User: What surface does this nanobody cover on its target, a bacterial SnoaL-like domain-containing protein?

Target: MSRPEPLARWHAIAESRDPAGLAGLLAEDVTFRSPAVHTPQEGRDLTTAYLSAAIVVLGPTLTYVREWYDASSAVLEFRAELDGLSVHGIDMLTWGADGRLTDFTVMVRPFTGLQKLIELMAAELFGQ

Starting nanobody: QWQLVESGGGLVQAGGSLRLSCTASGFKVSRAIMGWYRQTAGNEREWVALIRNRGITVYADSVKGRFTISRDNAKNTVYLQMNSLKPEDTAVYYCTAMLLIGGGIGPDKYWGQGTPVTVSS

Predicted starting complex, target first:
């Protein structure tokens, strides 16, 4: 079977590294779950901000290596490199009947890669 | 004391333009994720646009190409330029700020009081 349309739209955004389509892919009440913070981030505005920052930080080196999906969800395994440190993780996506994402959860290993990701994300979102 | 003060709302004819302003005090807009929401009677608030560090902007699909969010760091002010207005844009518009407070915990969201915009046909 071909990829579900929401998954294909996410791939297009990630590959182009253009966040312009992000808000249209997200449900108003989407939940973003960061690999760094216990508390989920609620809403399209905050999720768009986090994902657009992730595209900037991870996009230059990120490759998707495997994926699994069904009619309403996907898991995408990725690798990246930040300042010489390996980043290996998964993006877990869930979407509703309207094709908009309702959950975006990221998990990352190893610890040193996660630490670097946290540093670069904070600078991108709130830095200076 | 943190404060967000909106201004610039009013009545405008369809096809017209309006510029909303949001002046912050107590924090620097350059260090926050700044945004605009809007709300019509009986509905949840709808996200419109955001601007964040390095001036990166993102828009809701319903306003792309018509609305522009911008920032003047010297005046600590964020703007929403609204062009080609439609009756569907009628709402109370709220400025928002998302900041890190309390030592690295995830951001807290703060809201202005809102400025009403009416677009007549």
């Amino acid at each position: 079977m071909s990829r579900p349309e929401p998954l294909a739209r996410w791939h297009a955004i990630a590959e182009s590294r253009d966040p312009a389509g992000l808000a249209g892919l997200l449900a108003e009440d989407v939940t973003f779950r960061s690999p760094a913070v216990h508390t989920p981030q609620e809403g399209r505005d905050l999720t768009t901000a986090y994902l657009s920052a992730a595209i900037v930080v991870l996009g230059p080196t990120l490759t998707y290596v495997r994926e699994w999906y069904d009619a309403s969800s996907a898991v995408l395994e990725f690798r990246a490199e930040l300042d010489g440190l390996s980043v290996h993780g998964i993006d877990m996506l869930t979407w509703g009947a309207d094709g908009r994402l309702t959950d975006f959860t990221v998990m990352v290993r190893p610890f040193t890669g996660l630490q670097k990701l946290i540093e670069l994300m904070a600078a991108e979102l709130f830095g200076q | 004391q943190w404060q967000l003060v909106e201004s610039g709302g009013g009545l405008v004819q369809a096809g017209g333009s309006l510029r909303l302003s949001c002046t912050a005090s107590g924090f620097k807009v350059s260090r926050a994720i700044m945004g605009w929401y809007r709300q019509t009677a009986g509905n949840e608030r709808e996200w419109v646009a955001l601007i964040r560090n390095r001036g990166i902007t993102v828009y809701a699909d319903s306003v792309k190409g018509r609305f522009t969010i911008s920032r003047d760091n010297a005046k600590n002010t964020v703007y929403l330029q609204m062009n080609s207005l439609k009756p569907e844009d009628t709402a109370v518009y709220y400025c928002t700020a998302m900041l890190l407070i309390g030592g690295g915990i995830g951001p807290d969201k703060y809201w202005g009081q809102g400025t009403p915009v009416t677009v007549s046909s």

Model: Mainly two helical stretches of the target, D45 to A53 and A123 to F126, which mix acidic and hydrophobic side chains. Every structure and binding outcome here is computed, not measured. Numbering is sequential along each chain, without an antibody scheme.

User: The first round is L100→Q in the binder's CDR3, where leucine rests on target F126. Is this variant going to bind worse?

Model: No, it is predicted to bind far better, and is carried forward. Glutamine keeps the F126 contact, binder N53 gains one, and binder I105 replaces P107 against target L46. A polar side chain may let the loop settle better.

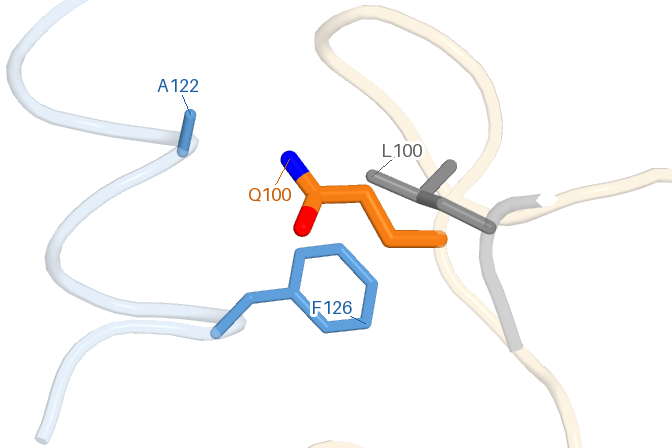
L100→Q near target A122 and F126, with the old side chain gray, the new orange and target residues blue. In every panel, a dashed line is a polar contact in that particular model; the text follows the consensus of the predictions, so the two can differ.

User: Binder I105 touches target L46, Y50, L125 and F126. Does I105→V sacrifice binding strength?

Model: Yes, predicted strength falls, so isoleucine stays. Valine loses L125, probably because it is too short to reach in this pose.

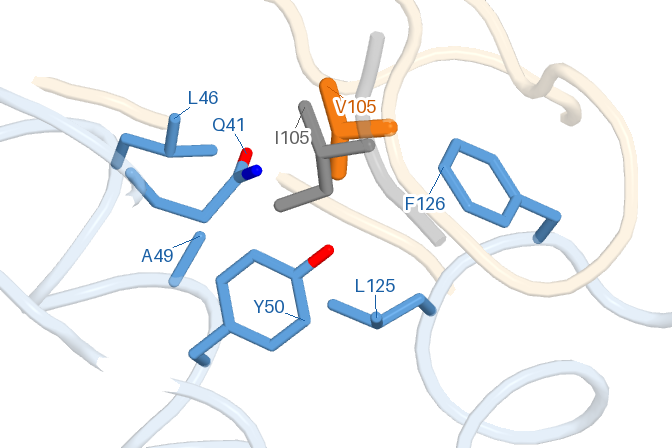
I105→V among target L46, Y50, L125 and F126.

User: In CDR2, R54 forms a salt bridge with target E124. Does R54→W leave binding unchanged?

Model: No, predicted binding drops sharply, and no reliable pose emerges. A bulky, neutral ring presumably cannot replace the positive charge beside E124.

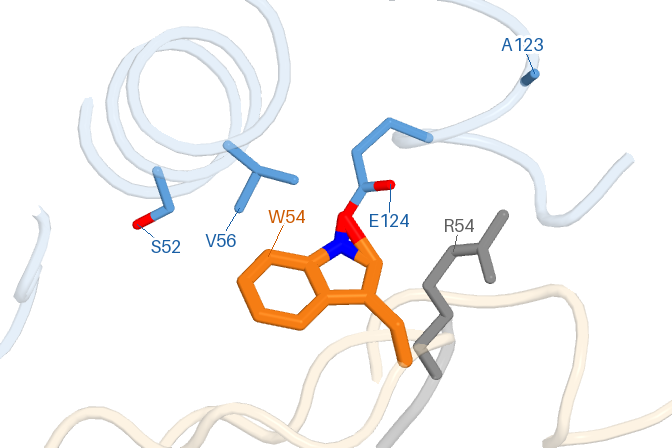
R54→W near target A123 and E124.

User: Binder R52 hydrogen-bonds to target S52 and pairs with E124, while binder G104 grazes Y50 and F126. Would R52→N with G104→F compromise the hold?

Model: Yes, severely in the prediction, which cannot place the binder with confidence. Lost arginine contacts or crowding by phenylalanine could be responsible.

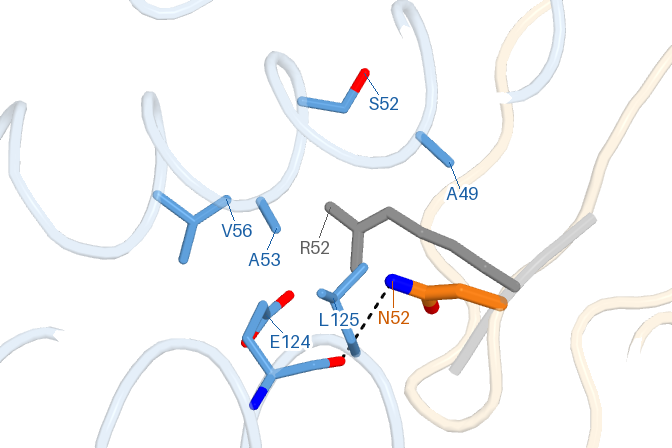
R52→N near target S52, A53 and E124.

User: Binder N53 hydrogen-bonds to the target backbone at A123, E124 and G127. What happens to binding with N53→T?

Model: It is expected to fall steeply, with no dependable pose. Threonine branches close to the backbone, which may suit this turn poorly.

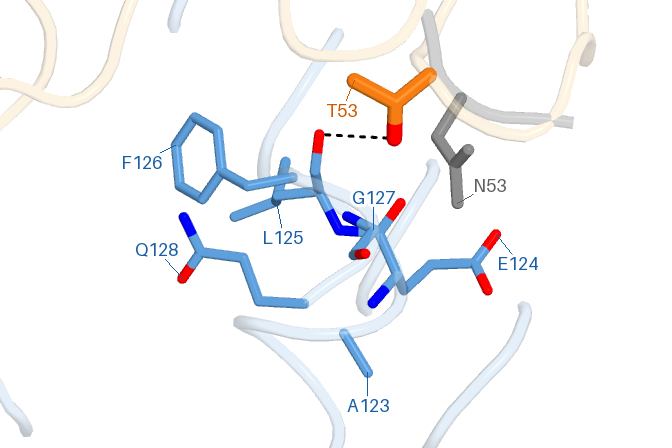
N53→T beside target residues A123 to Q128.

User: In CDR3, L99 brushes target F126 and K109 forms a salt bridge with D45. Is the L99→V, K109→G variant going to bind worse?

Model: Yes, far worse by prediction, and its placement is uncertain. Losing the charge pair is a plausible cause, though neither substitution is tested alone.

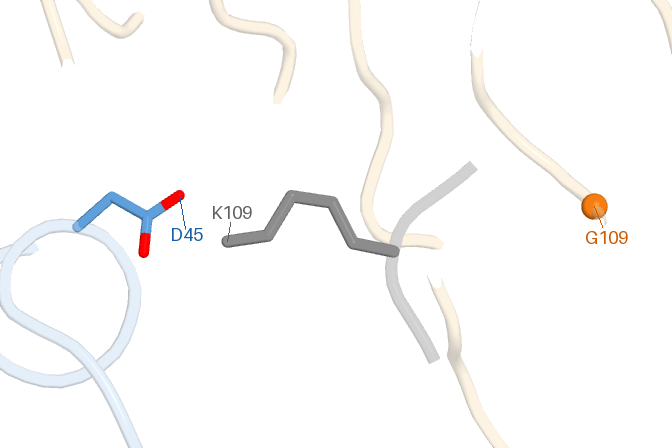
K109→G near target D45, with the variant laid onto the earlier design's pose.

User: Binder R52 still engages target S52, A53 and E124, and binder I105 the patch around Y50. Does R52→T with I105→M sacrifice strength?

Model: No, predicted strength improves, and both join Q100 in the best design so far. The pose shifts: T52 bonds to the target's E124 backbone and touches L125, while M105 only skims V37, T39 and Q41. Binder I33 and N53 also gain contact with L125. The new fit may explain the gain, but neither substitution can take sole credit.

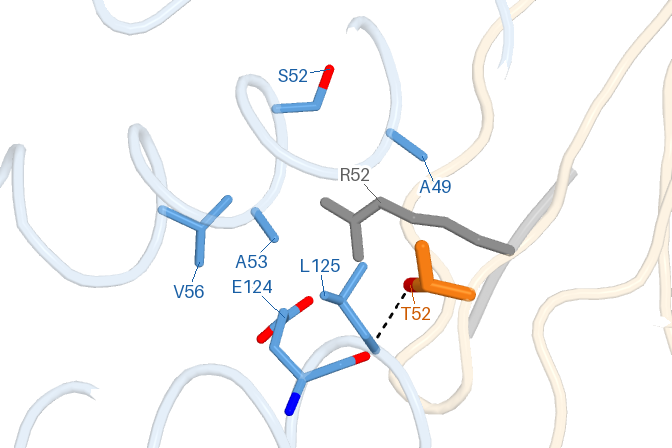
R52→T near target S52, E124 and L125.

User: Binder R54 now lies against target A123 and E124, bonding to the latter backbone to backbone. Does R54→H leave binding unchanged?

Model: No, computed binding goes far down, leaving no trustworthy pose. Histidine is shorter and mostly neutral, probably a poor partner for this acidic spot.

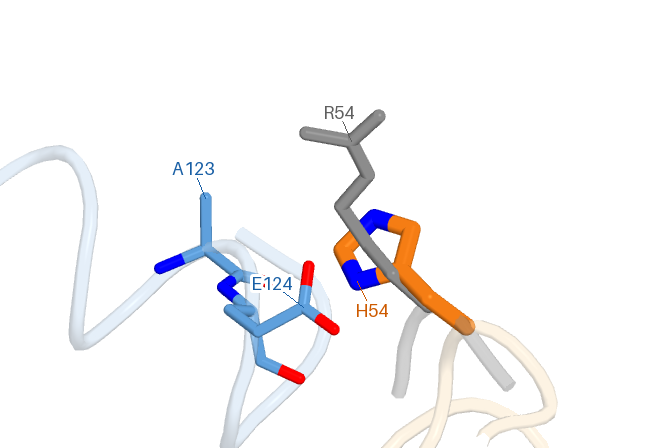
R54→H beside target A123 and E124.

User: Would R54→T, at that same contact, compromise the hold?

Model: Yes, the modelled hold is much weaker. Threonine hydrogen-bonds to E124, but binder G104 loses a backbone bond to target H38. All three replacements suggest that arginine's reach and charge matter.

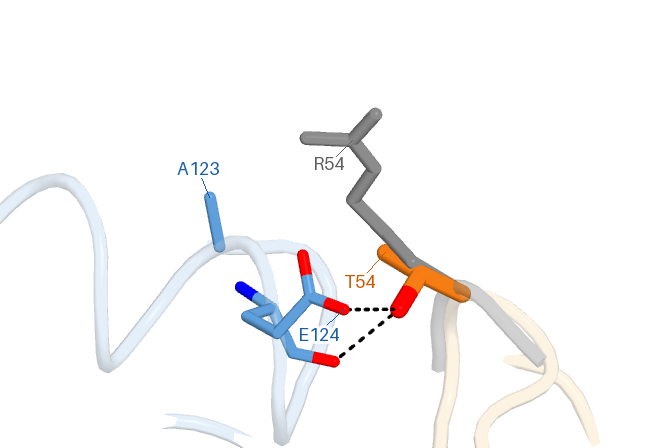
R54→T beside target A123 and E124.

User: In CDR1, I33 sits against target L125 and F126. What happens with I33→W?

Model: Predicted binding falls greatly, without a credible pose. Tryptophan is probably too large for the space.

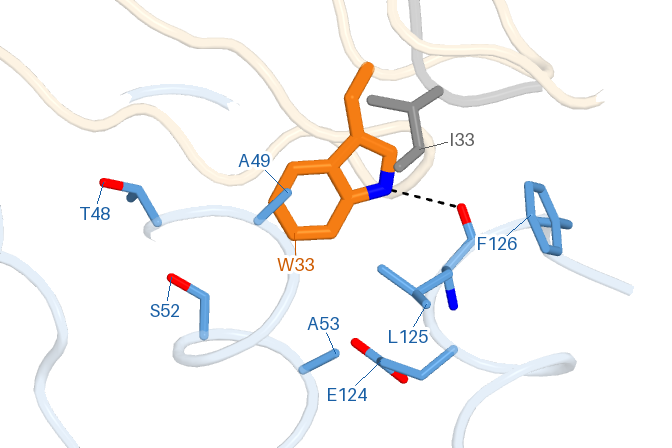
I33→W near target A49, L125 and F126.

User: V58 in CDR2 touches target T48. Is the V58→S variant going to bind worse?

Model: Yes, it is predicted to be far worse. Serine hardly reaches T48, binder W47 loses that contact too, and binder T52 loses its bond to target E124. Valine's hydrophobic bulk may steady the surrounding interface.

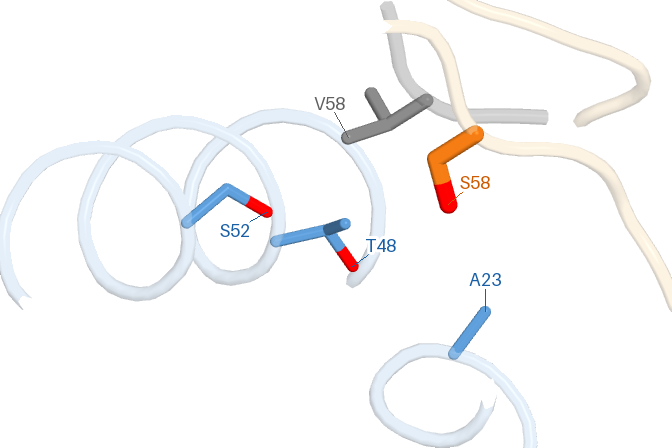
V58→S near target A23 and T48.

User: P107 in CDR3 rests on target L46 and F126. Does P107→N sacrifice strength?

Model: No, predicted strength is about preserved, and proline stays. In a shifted pose, asparagine hydrogen-bonds to target Q41 and Y50, and binder D61 pairs with target R100. Binder W47 leaves A23 and T48, so gains may offset losses.

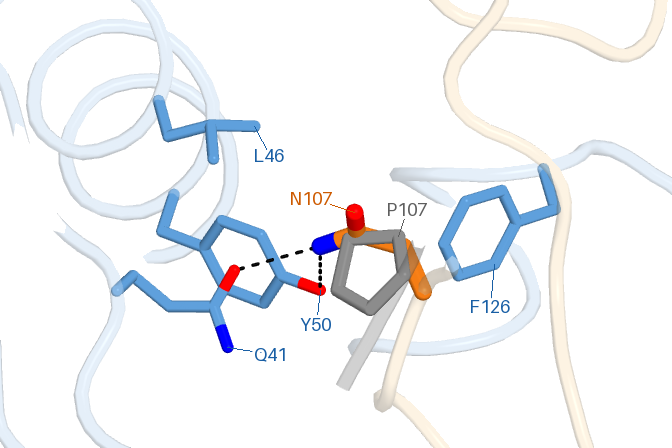
P107→N among target Q41, L46, Y50 and F126.

User: Binder N53 now touches target F126 and G127, with a backbone bond to L125. Does N53→G leave binding unchanged?

Model: No, predicted binding goes far up, making this the best design so far. Glycine bonds backbone to backbone with both E124 and L125, and binder V58 gains target A49. Glycine, and to a degree asparagine, can adopt turn shapes that threonine resists, which could explain both results here.

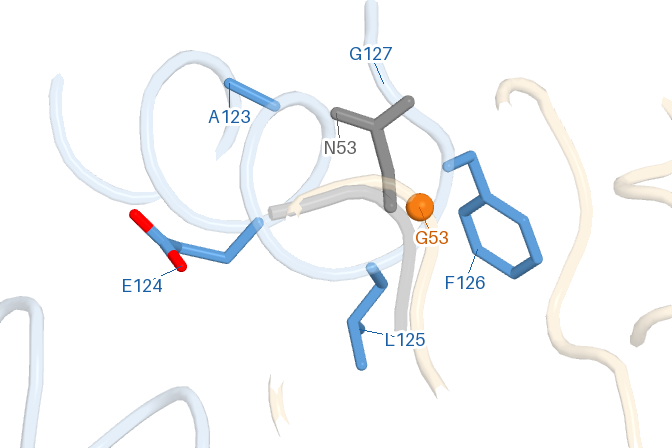
N53→G beside target E124, L125 and F126.

User: R31 in CDR1 only grazes target F126 and G127. Would R31→Y compromise the hold?

Model: Unlikely; the modelled hold stays about the same, and arginine remains. Tyrosine leans on G127, while binder G53 loses its bond to E124. This peripheral position seems tolerant.

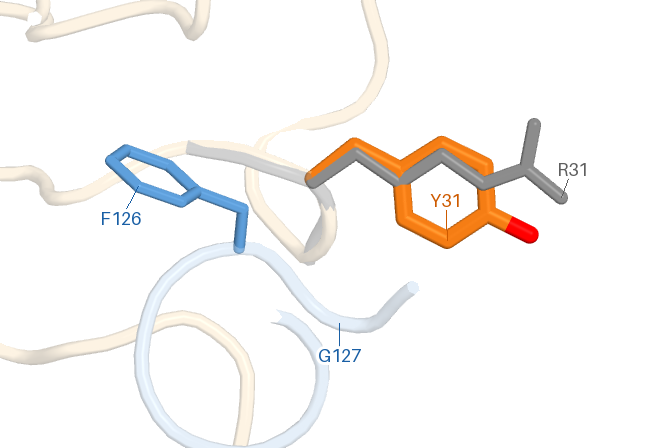
R31→Y near target F126 and G127.

User: G106 in CDR3 scarcely meets target Q41. What happens with G106→D?

Model: Binding is expected to stay put, so glycine is kept. Aspartate hydrogen-bonds to Q41, perhaps offset by loss of the bond from binder G53 to E124.

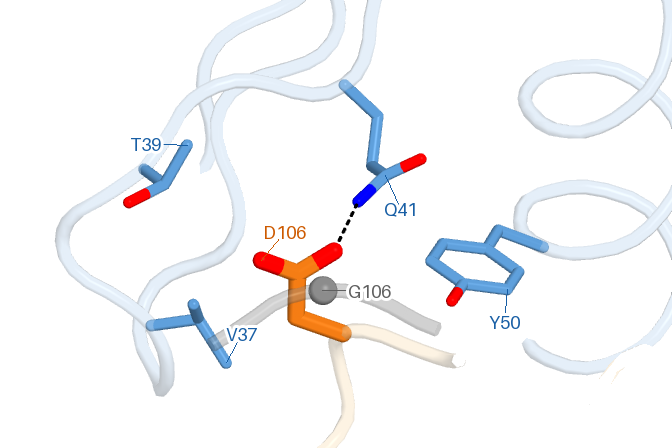
G106→D near target T39, Q41 and Y50.

User: M98 in CDR3 contacts target L46. Is the M98→Y variant going to bind worse?

Model: No, about equally by prediction, and methionine stays. Tyrosine keeps L46 and hydrogen-bonds to D45, but binder G53 loses its E124 bond and V58 its A49 contact, apparently an even trade.

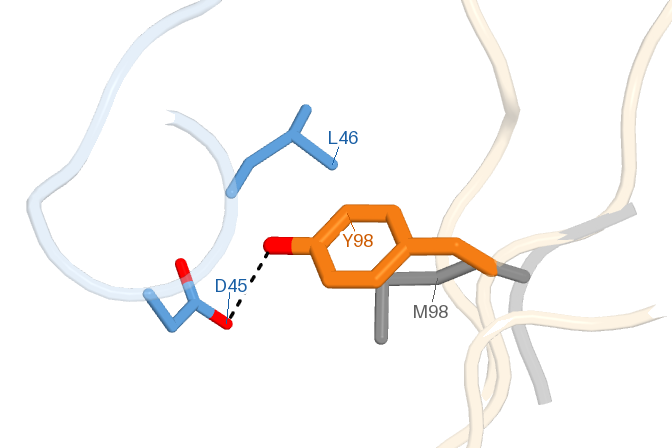
M98→Y beside target D45 and L46.

User: S30 in CDR1 lies just at the edge of target F126 and G127. Does S30→Y sacrifice strength?

Model: No, computed strength is essentially preserved, and serine remains. Tyrosine makes equally faint contact, so its ring probably adds little.

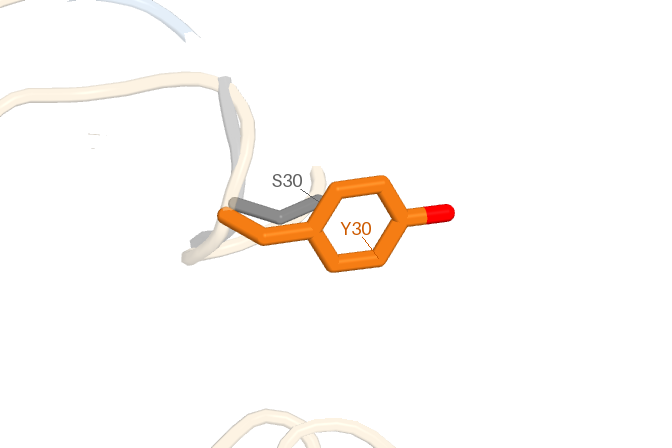
S30→Y, with no target residue close enough to be drawn.

User: Which design is best overall?

Model: The one combining R52→T, N53→G, L100→Q and I105→M. It has a confidently modelled interface and is predicted to bind far better than the start.

Final nanobody: QWQLVESGGGLVQAGGSLRLSCTASGFKVSRAIMGWYRQTAGNEREWVALITGRGITVYADSVKGRFTISRDNAKNTVYLQMNSLKPEDTAVYYCTAMLQIGGGMGPDKYWGQGTPVTVSS

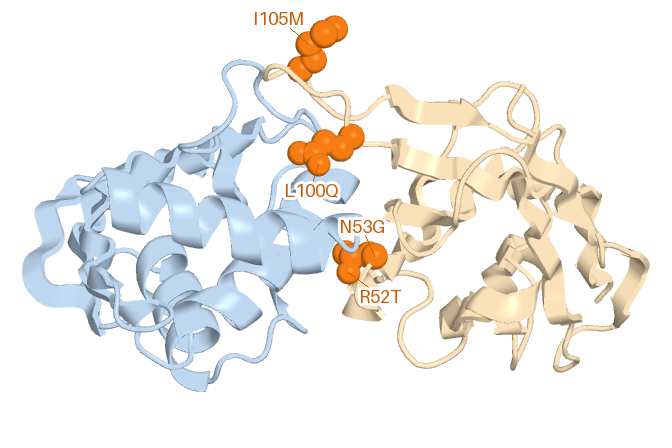
The final complex, with the target pale blue, the binder pale orange and side chains that differ from the start as orange spheres.

User: What does this target want from a binder?

Model: Along target A123 to L125, the predictions favor a CDR2 that bonds to the backbone, with glycine at binder position 53 and a long, positive arginine at 54 facing E124. Threonine fits at 52, though its benefit is seen only together with M105. Around target F126, they favor a moderately sized hydrophobic residue at binder position 33, and glutamine over leucine at 100, where it also hydrogen-bonds to target Q128.

On the other helix, target D45 takes a hydrogen bond from binder Y37 and a salt bridge from K109. Binder W47, L50, V58 and M98 supply nonpolar contact across target D45 to A49, with tyrosine tolerated at 98. Positions 37, 47 and 50 are never varied, so their roles rest on modelled contacts alone.

The predictions disfavor threonine at binder position 53, replacing R54, a large ring at 33, serine at 58 and, in the earlier pose, valine at 105. Removing K109 is suspect, though tested only in a pair. Extra hydrogen bonds from 98, 106 or 107 bring no clear predicted gain, so a new contact is best weighed against those it displaces.